The binder covers a broad patch of the target, the major allergen from Styela, where helices, strands and their connecting loops come together. This surface mixes aromatic and aliphatic side chains with polar groups and several positively charged arginines and lysines.

Target sequence: MAFAGTYVLTGRVNYEKFAEASGATPEQIAKGKDVKPKTEITVNGDTYTVKRIFPNQTTTNTFTLGVPTELTLVEGKKAKATVTLEGGKLITQNENSKSVTELSGSELKETITFKGETMSRTSTRA

The starting design, a 65-residue helical minibinder: SDDEDEEIARTVLSILENMVLMPELALFFTKEDARKRISKIDDDDLYDEAEEKINEVFGAADDDD

Folding the sequences together gives this model.
């Protein structure tokens, strides 16, 4: 409901330092700066479908809040995640990292923390 | 050395974990890169653990028939 919509990336904060802490090489970090996906979210009760659209591929994942789900990422990669809703914010908690997604007006903000480093991505409702 | 092996394994596992949250990493970290990194691990148990995680993330299936 609140999160449903189409969003276009507008900016990032602290991306390079966060990617370095994650173990990415300088070349990988430089390439990642140009990643600008669109994000489409649809909501049906507690079930969310998130589509991320890149120039050469699109990922689509459906999850239900609180239910561990295997996600299909870019290039066919697989990862497990459980998303919850806390205080109006979507939370993904992994072993060493945490993502918090919140909506303020037309702005979708994802904040990601890993081993003491924090980055954020902002997107605007299209 | 044992310290080097552990650092390699930890770095690969860290990248793999964060790809779920970061398409910026996921687009450019390849299975080949991961395999090159772990090829330097001498400890068999660490190598097997890292390889298992790589296979979980990247999958074993190819497009070939």
């Amino acid at each position: 409901m609140a999160f449903a919509g189409t969003y276009v990336l507008t900016g990032r904060v602290n991306y390079e330092k966060f990617a370095e802490a994650s173990g990415a090489t300088p070349e990988q970090i430089a390439k990642g700066k140009d990643v600008k996906p669109k994000t489409e979210i649809t909501v049906n009760g507690d079930t969310y479908t998130v589509k991320r659209i890149f120039p050469n591929q699109t990922t689509t994942n459906t999850f239900t809040l609180g239910v561990p789900t295997e996600l299909t990422l870019v290039e066919g990669k697989k990862a497990k995640a459980t998303v919850t809703l806390e205080g109006g914010k979507l939370i993904t908690q992994n072993e060493n990292s945490k993502s918090v997604t919140e909506l303020s007006g037309s702005e979708l903000k994802e904040t990601i923390t890993f081993k003491g480093e924090t980055m954020s991505r902002t997107s605007t409702r299209a | 050395s044992d310290d080097e092996d552990e650092e390699i394994a930890r770095t690969v596992l860290s990248i793999l974990e964060n790809m779920v949250l970061m398409p910026e990493l996921a687009l450019f970290f390849t299975k080949e890169d991961a395999r090159k990194r772990i090829s330097k691990i001498d400890d068999d148990d660490l190598y097997d653990e890292a390889e298992e995680k790589i296979n979980e993330v990247f999958g074993a299936a190819d497009d070939d028939d």

All the structures and changes in binding described here come from computation, not measurement. Each design makes one or two swaps in the parent, meaning the best design up to that point, and swaps always refer to binder positions.

## Design 1: M22L/L27R

Swapping in M22L/L27R is expected to hurt binding. In the parent, the binder's loop residue M22 rests against target Y15, F18 and M119, and leucine loses Y15. In helix 2, L27 sits in a hydrophobic patch formed by target V35, F54 and V74, whereas arginine leaves that patch and only grazes target N56. A charged side chain probably suits this spot poorly, though either swap could contribute to the loss.

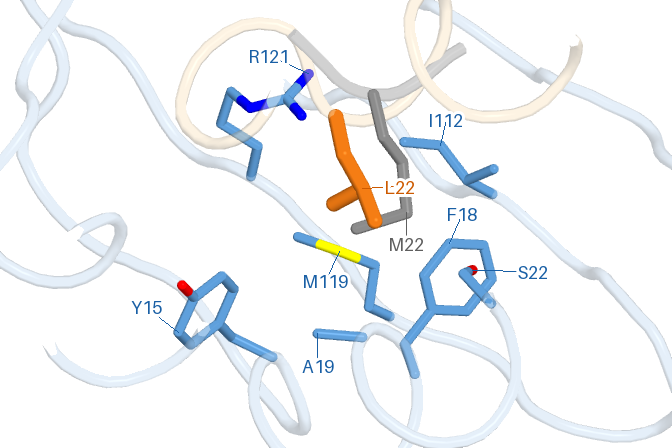
M22L beside target Y15, F18 and M119, with the old side chain in gray, the new one in orange and the target's residues in blue. These views use one predicted model apiece and draw its polar contacts as dashes; some don't hold up in repeat predictions, and the text doesn't count them.

## Design 2: T11S

T11S scores above the parent and is carried forward. This helix 1 position lies at the rim of the interface, where threonine and serine alike just brush target S22 and G23. The swap removes a methyl group and keeps the hydroxyl, but the contacts do not explain the gain.

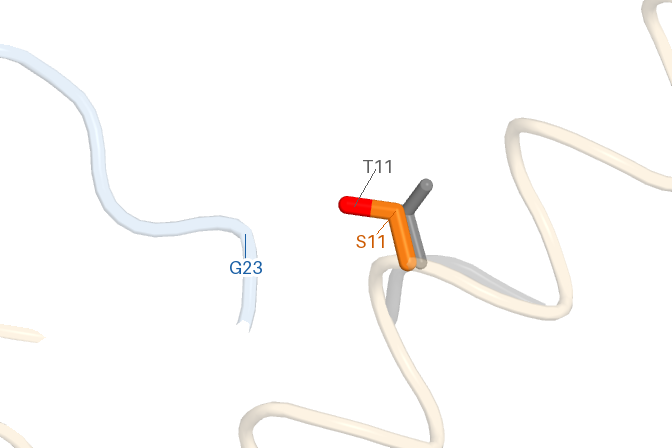
T11S next to target G23.

## Design 3: I15E/N18L

The pair I15E/N18L is disfavored by the calculation. In helix 1, I15 lies against target G23 and shares a backbone hydrogen bond with target S22. Glutamate trades these for packing against S22 and a salt bridge to target K115. At binder position 18, leucine keeps target F114 and adds target F18, but cannot make asparagine's hydrogen bonds to target S22 and S97. The new contacts seem not to repay the lost hydrogen bonds.

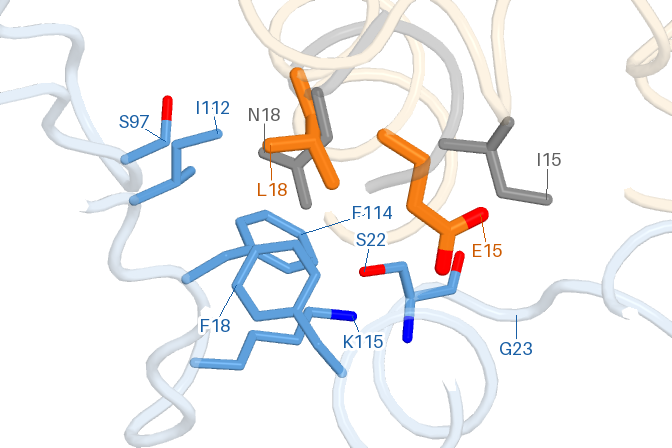
I15E/N18L among target F18, S22, G23, S97, F114 and K115.

## Design 4: L21D/L27G

L21D/L27G is predicted to be severely damaging. The parent's L21, at the end of helix 1, nestles against target T92, S99 and I112, while its L27 covers target V35, F54 and V74. The variant cannot be placed reliably on the target, so its contacts are unknown. Putting a charge at one hydrophobic anchor and removing the side chain of another is a plausible cause.

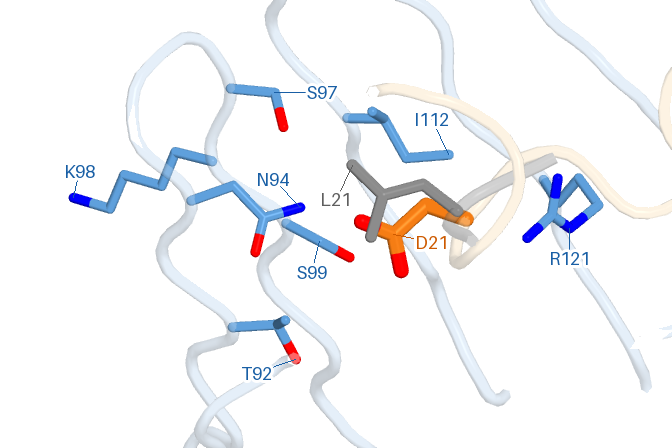
L21D with target T92, S99, I112 and R121.

## Design 5: M19W

With M19W, predicted binding is much weaker. The helix 1 methionine leans on target K77, but tryptophan finds no consistent partner. Nearby, binder S14 and I15 lose interactions with target S22, and binder E17 loses its packing against target N94. The large, rigid ring may keep the helix from seating properly.

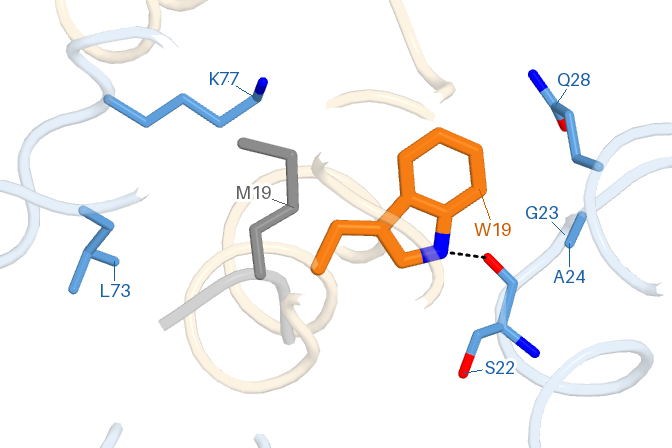
M19W near target S22, A24, L73 and K77.

## Design 6: F29R

F29R scores far below the parent. F29, in the loop after helix 2, hydrogen-bonds to target K77 through its backbone. Arginine could in principle do the same, yet no dependable bound arrangement emerges. Its positive charge may be unwelcome beside the lysine, or the loop may need a nonpolar side chain to hold its shape.

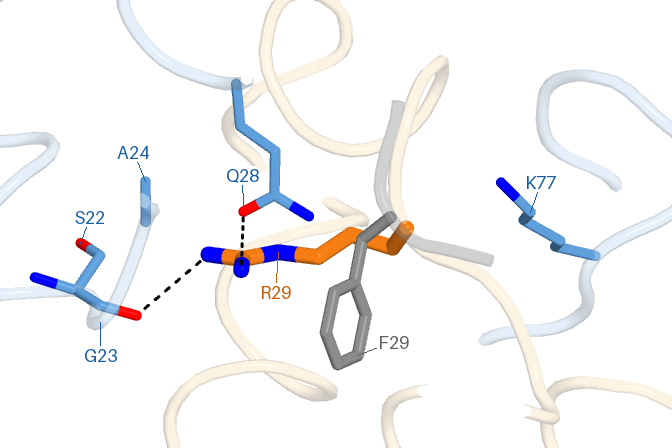
F29R alongside target Q28 and K77.

## Design 7: L21I

L21I is strongly disfavored by the calculation. Isoleucine keeps leucine's contacts with target S99 and I112 and its backbone hydrogen bond to target R121, but no longer reaches target T92. Binder F29 also loses its hydrogen bond to target K77. The two side chains are isomers, so shape is the likely issue: isoleucine branches closer to the backbone and may fill this pocket less well.

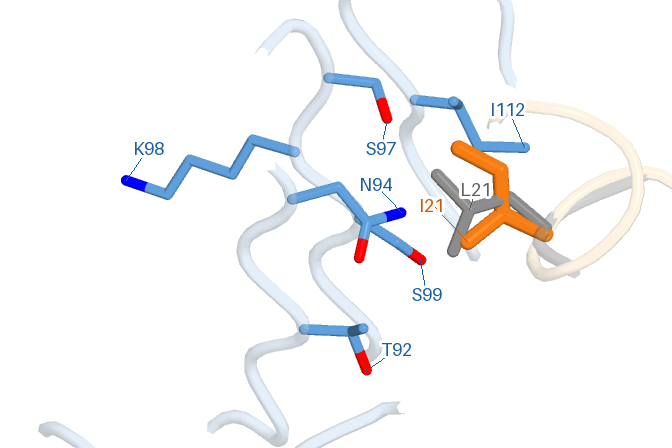
L21I surrounded by target T92, N94, S99 and I112.

## Design 8: I15L/M19L

I15L/M19L is expected to help, and both helix 1 swaps pass into the new parent. L15 keeps the backbone hydrogen bond with target S22 and widens its packing from target G23 to include S22 and A24. L19 leans on target K77 just as methionine does. The visible change is at position 15, and leucine generally suits a helix better than isoleucine, but neither swap is tested alone, so the credit stays with the pair.

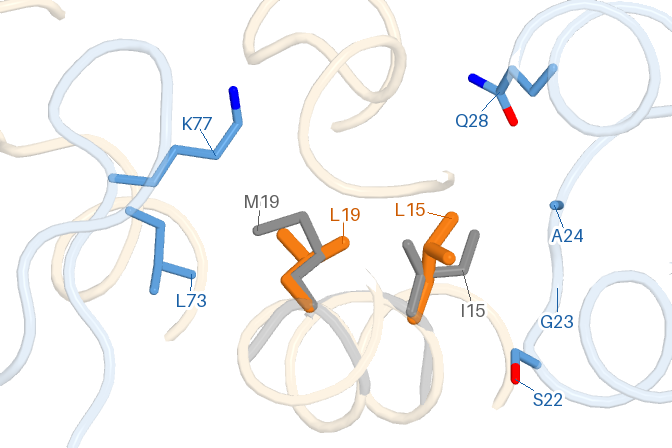
I15L/M19L with target S22, G23, A24 and K77.

## Design 9: L21F/F29I

With L21F/F29I, predicted binding is stronger, and this design becomes the parent. F21 retains target T92, S99 and I112 and extends to N94, S97 and K98, although the backbone hydrogen bond to target R121 disappears. The flat ring appears to cover more of the pocket wall. In the outgoing parent, F29 only skims target Q28 and K77, whereas I29 settles against Q28 and makes a backbone hydrogen bond to K77. Elsewhere, binder E17 loses its hold on target N96 and ends up near the like-charged target E95. This comparison alone cannot divide the net gain between the swaps.

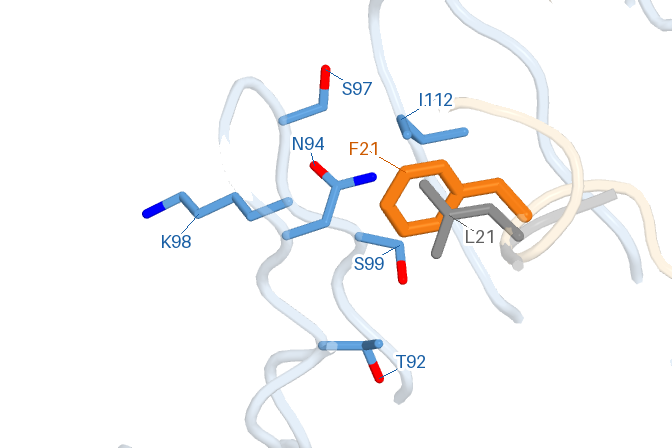
L21F amid target T92, N94, S97, K98, S99 and I112.

## Design 10: V57I

V57I scores below the parent. In helix 4, both residues touch target K77 and form a backbone hydrogen bond with target K78, so the added carbon gains no new partner. Other contacts shift in both directions, with binder F21 losing target K98 but regaining its hydrogen bond to target R121. None of this clearly accounts for the drop.

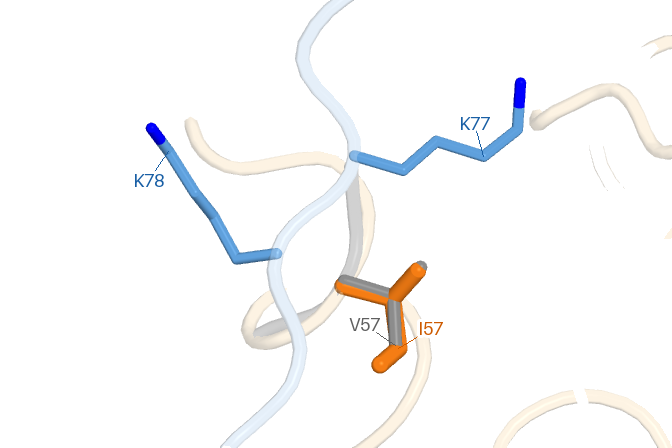
V57I beside target K77 and K78.

## Design 11: P23L/L27Y

P23L/L27Y is expected to hurt badly. The parent's P23 lies against target R52 and R121 in the loop leading into helix 2, and its L27 occupies the patch at target V35, F54 and V74. The variant's placement is too uncertain to read contacts from. Losing proline may loosen the turn, and tyrosine may be too large or polar for the patch, but the two effects cannot be separated.

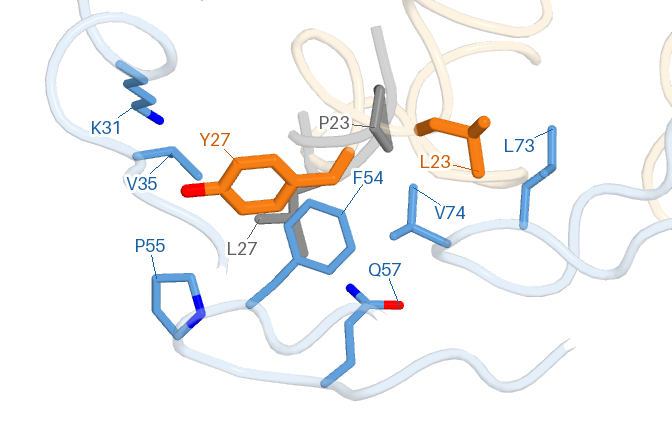
P23L/L27Y with target V35, F54, L73 and V74.

## Design 12: M22V

M22V is predicted to be damaging. Valine still meets target F18 and M119 and exchanges target A19 for Y15, while the neighboring binder P23 loses target R52 and R121. A short, branched side chain may force the loop to adjust where flexible methionine can simply reach. That reading also fits the leucine in design 1, although another swap accompanies it there.

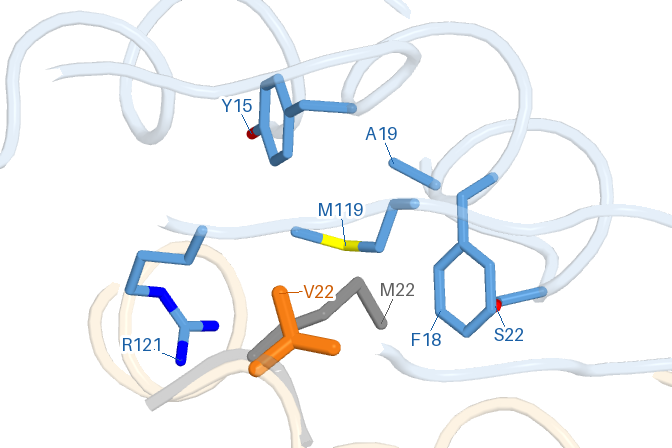
M22V near target Y15, F18, A19 and M119.

## Design 13: I29P/E56M

Predicted binding is far weaker with I29P/E56M. Proline preserves the loop's backbone hydrogen bond to target K77 but gives up the packing against target Q28. In helix 4, E56 has only a glancing contact with target K78, and methionine instead lies against target K80. Proline may strain the loop, and removing a negative charge near these lysines may also cost something.

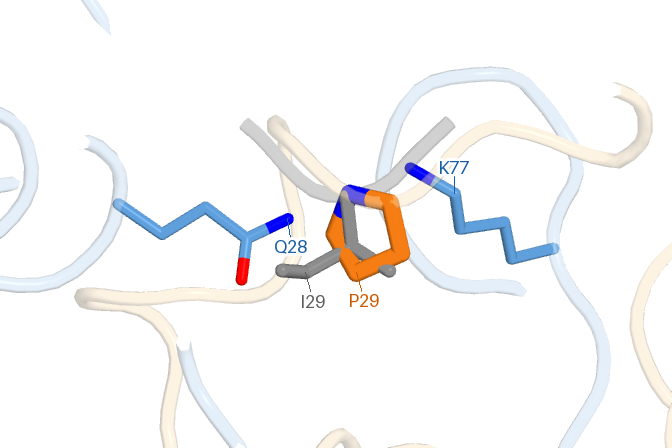
I29P next to target Q28 and K77.

## Design 14: F21L

F21L, which restores the starting residue, scores far below the parent. Leucine recovers the backbone hydrogen bond to target R121 and holds target T92, S99 and I112, but lets go of N94, S97 and K98. This isolates one half of design 9: with I29 in place, the calculation much prefers phenylalanine, probably for its wider coverage of the pocket. Whether F29I helps by itself remains open.

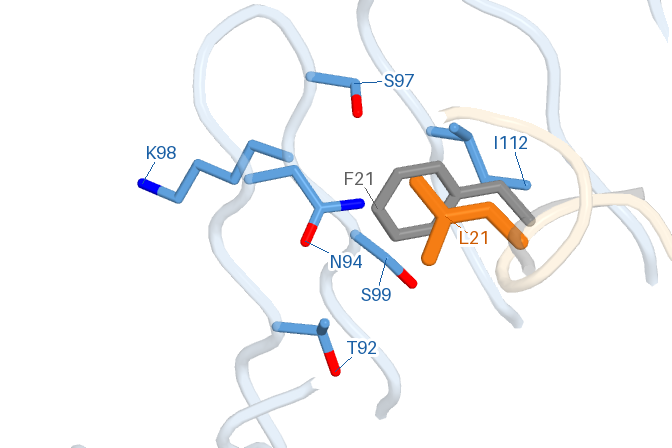
F21L among target T92, N94, S97, K98, S99 and I112.

## Design 15: S11K/A26G

The calculation heavily disfavors S11K/A26G. In the parent, S11 lightly touches target S22 and G23, and A26 in helix 2 makes a backbone hydrogen bond to target K77. Neither replacement keeps a stable contact. The whole binder shifts, with its V20 losing target A79 and its F21 losing target N94 and K98. Glycine may make helix 2 too flexible, and lysine may fit poorly at the rim.

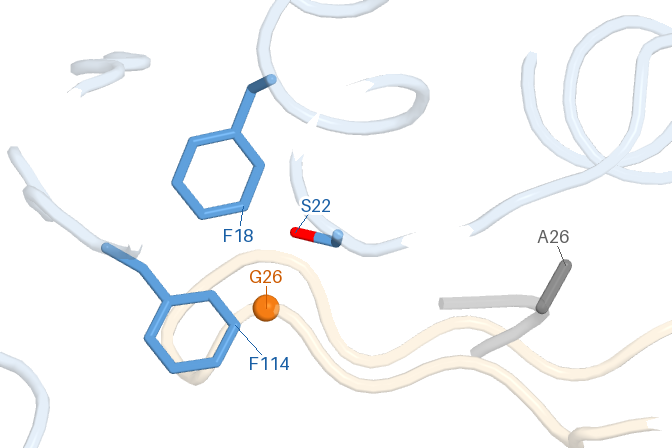
A26G with target F18, S22 and F114, the old binder superimposed on the new pose.

## Design 16: S11P/E24Q

S11P/E24Q is predicted to be tolerated, scoring about level with the parent, which stays in place. Proline brushes target S22 and G23 as serine does. In helix 2, glutamine gives up E24's salt bridges to target R12 and R121 and its contact with target P37. It still lies against target R12 and V35, and adds a hydrogen bond to the backbone of target G32. The salt bridges may be less important than they look, or the new hydrogen bond or the proline may compensate.

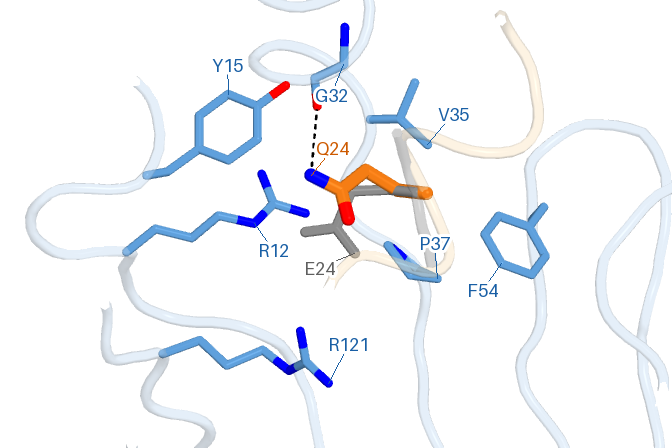
E24Q with target R12, G32, V35, P37 and R121.

## The best design

Design 9 is the best overall, carrying T11S/I15L/M19L/L21F/F29I. Its predicted binding is much stronger than that of the starting design, and its interface is modelled with confidence.

Its sequence: SDDEDEEIARSVLSLLENLVFMPELALFITKEDARKRISKIDDDDLYDEAEEKINEVFGAADDDD

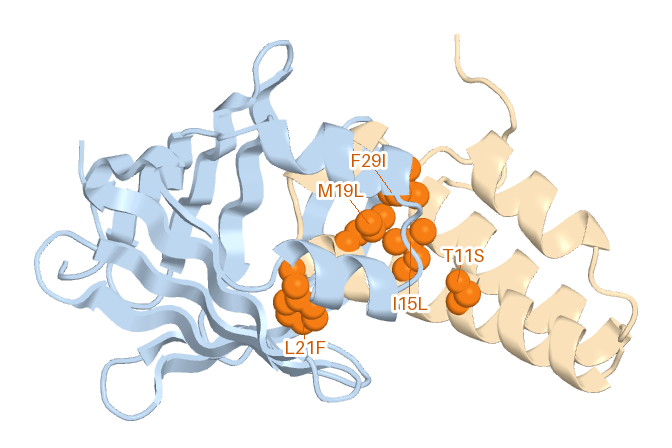
The final complex, with the target in pale blue, the binder in pale orange and the side chains that differ from the start as orange spheres.

## What this target wants

The predictions favor well-fitted hydrophobic side chains from the end of binder helix 1 through helix 2. The clearest case is position 21, where phenylalanine spans the pocket around target T92, S99 and I112, leucine does less well, and isoleucine falls far below leucine. Methionine is preferred to valine at position 22, against target F18 and M119. Binder L27, on target V35, F54 and V74, and the P23 turn also look worth keeping, though they are only changed in paired swaps.

Around this core, the predictions favor serine over threonine at binder position 11 and leucines together at 15 and 19. Position 29 accommodates phenylalanine or isoleucine. The best design has backbone hydrogen bonds from binder L15 to target S22, from binder A26 and I29 to target K77, and from binder V57 to target K78, with valine preferred to isoleucine there. The charge on binder E24 appears negotiable, at least alongside S11P.

The calculation argues against tryptophan at binder position 19 and arginine at 29. Paired swaps also caution against charges at the hydrophobic anchors, glycine in helix 2, proline at 29 and giving up the hydrogen bonds of binder N18.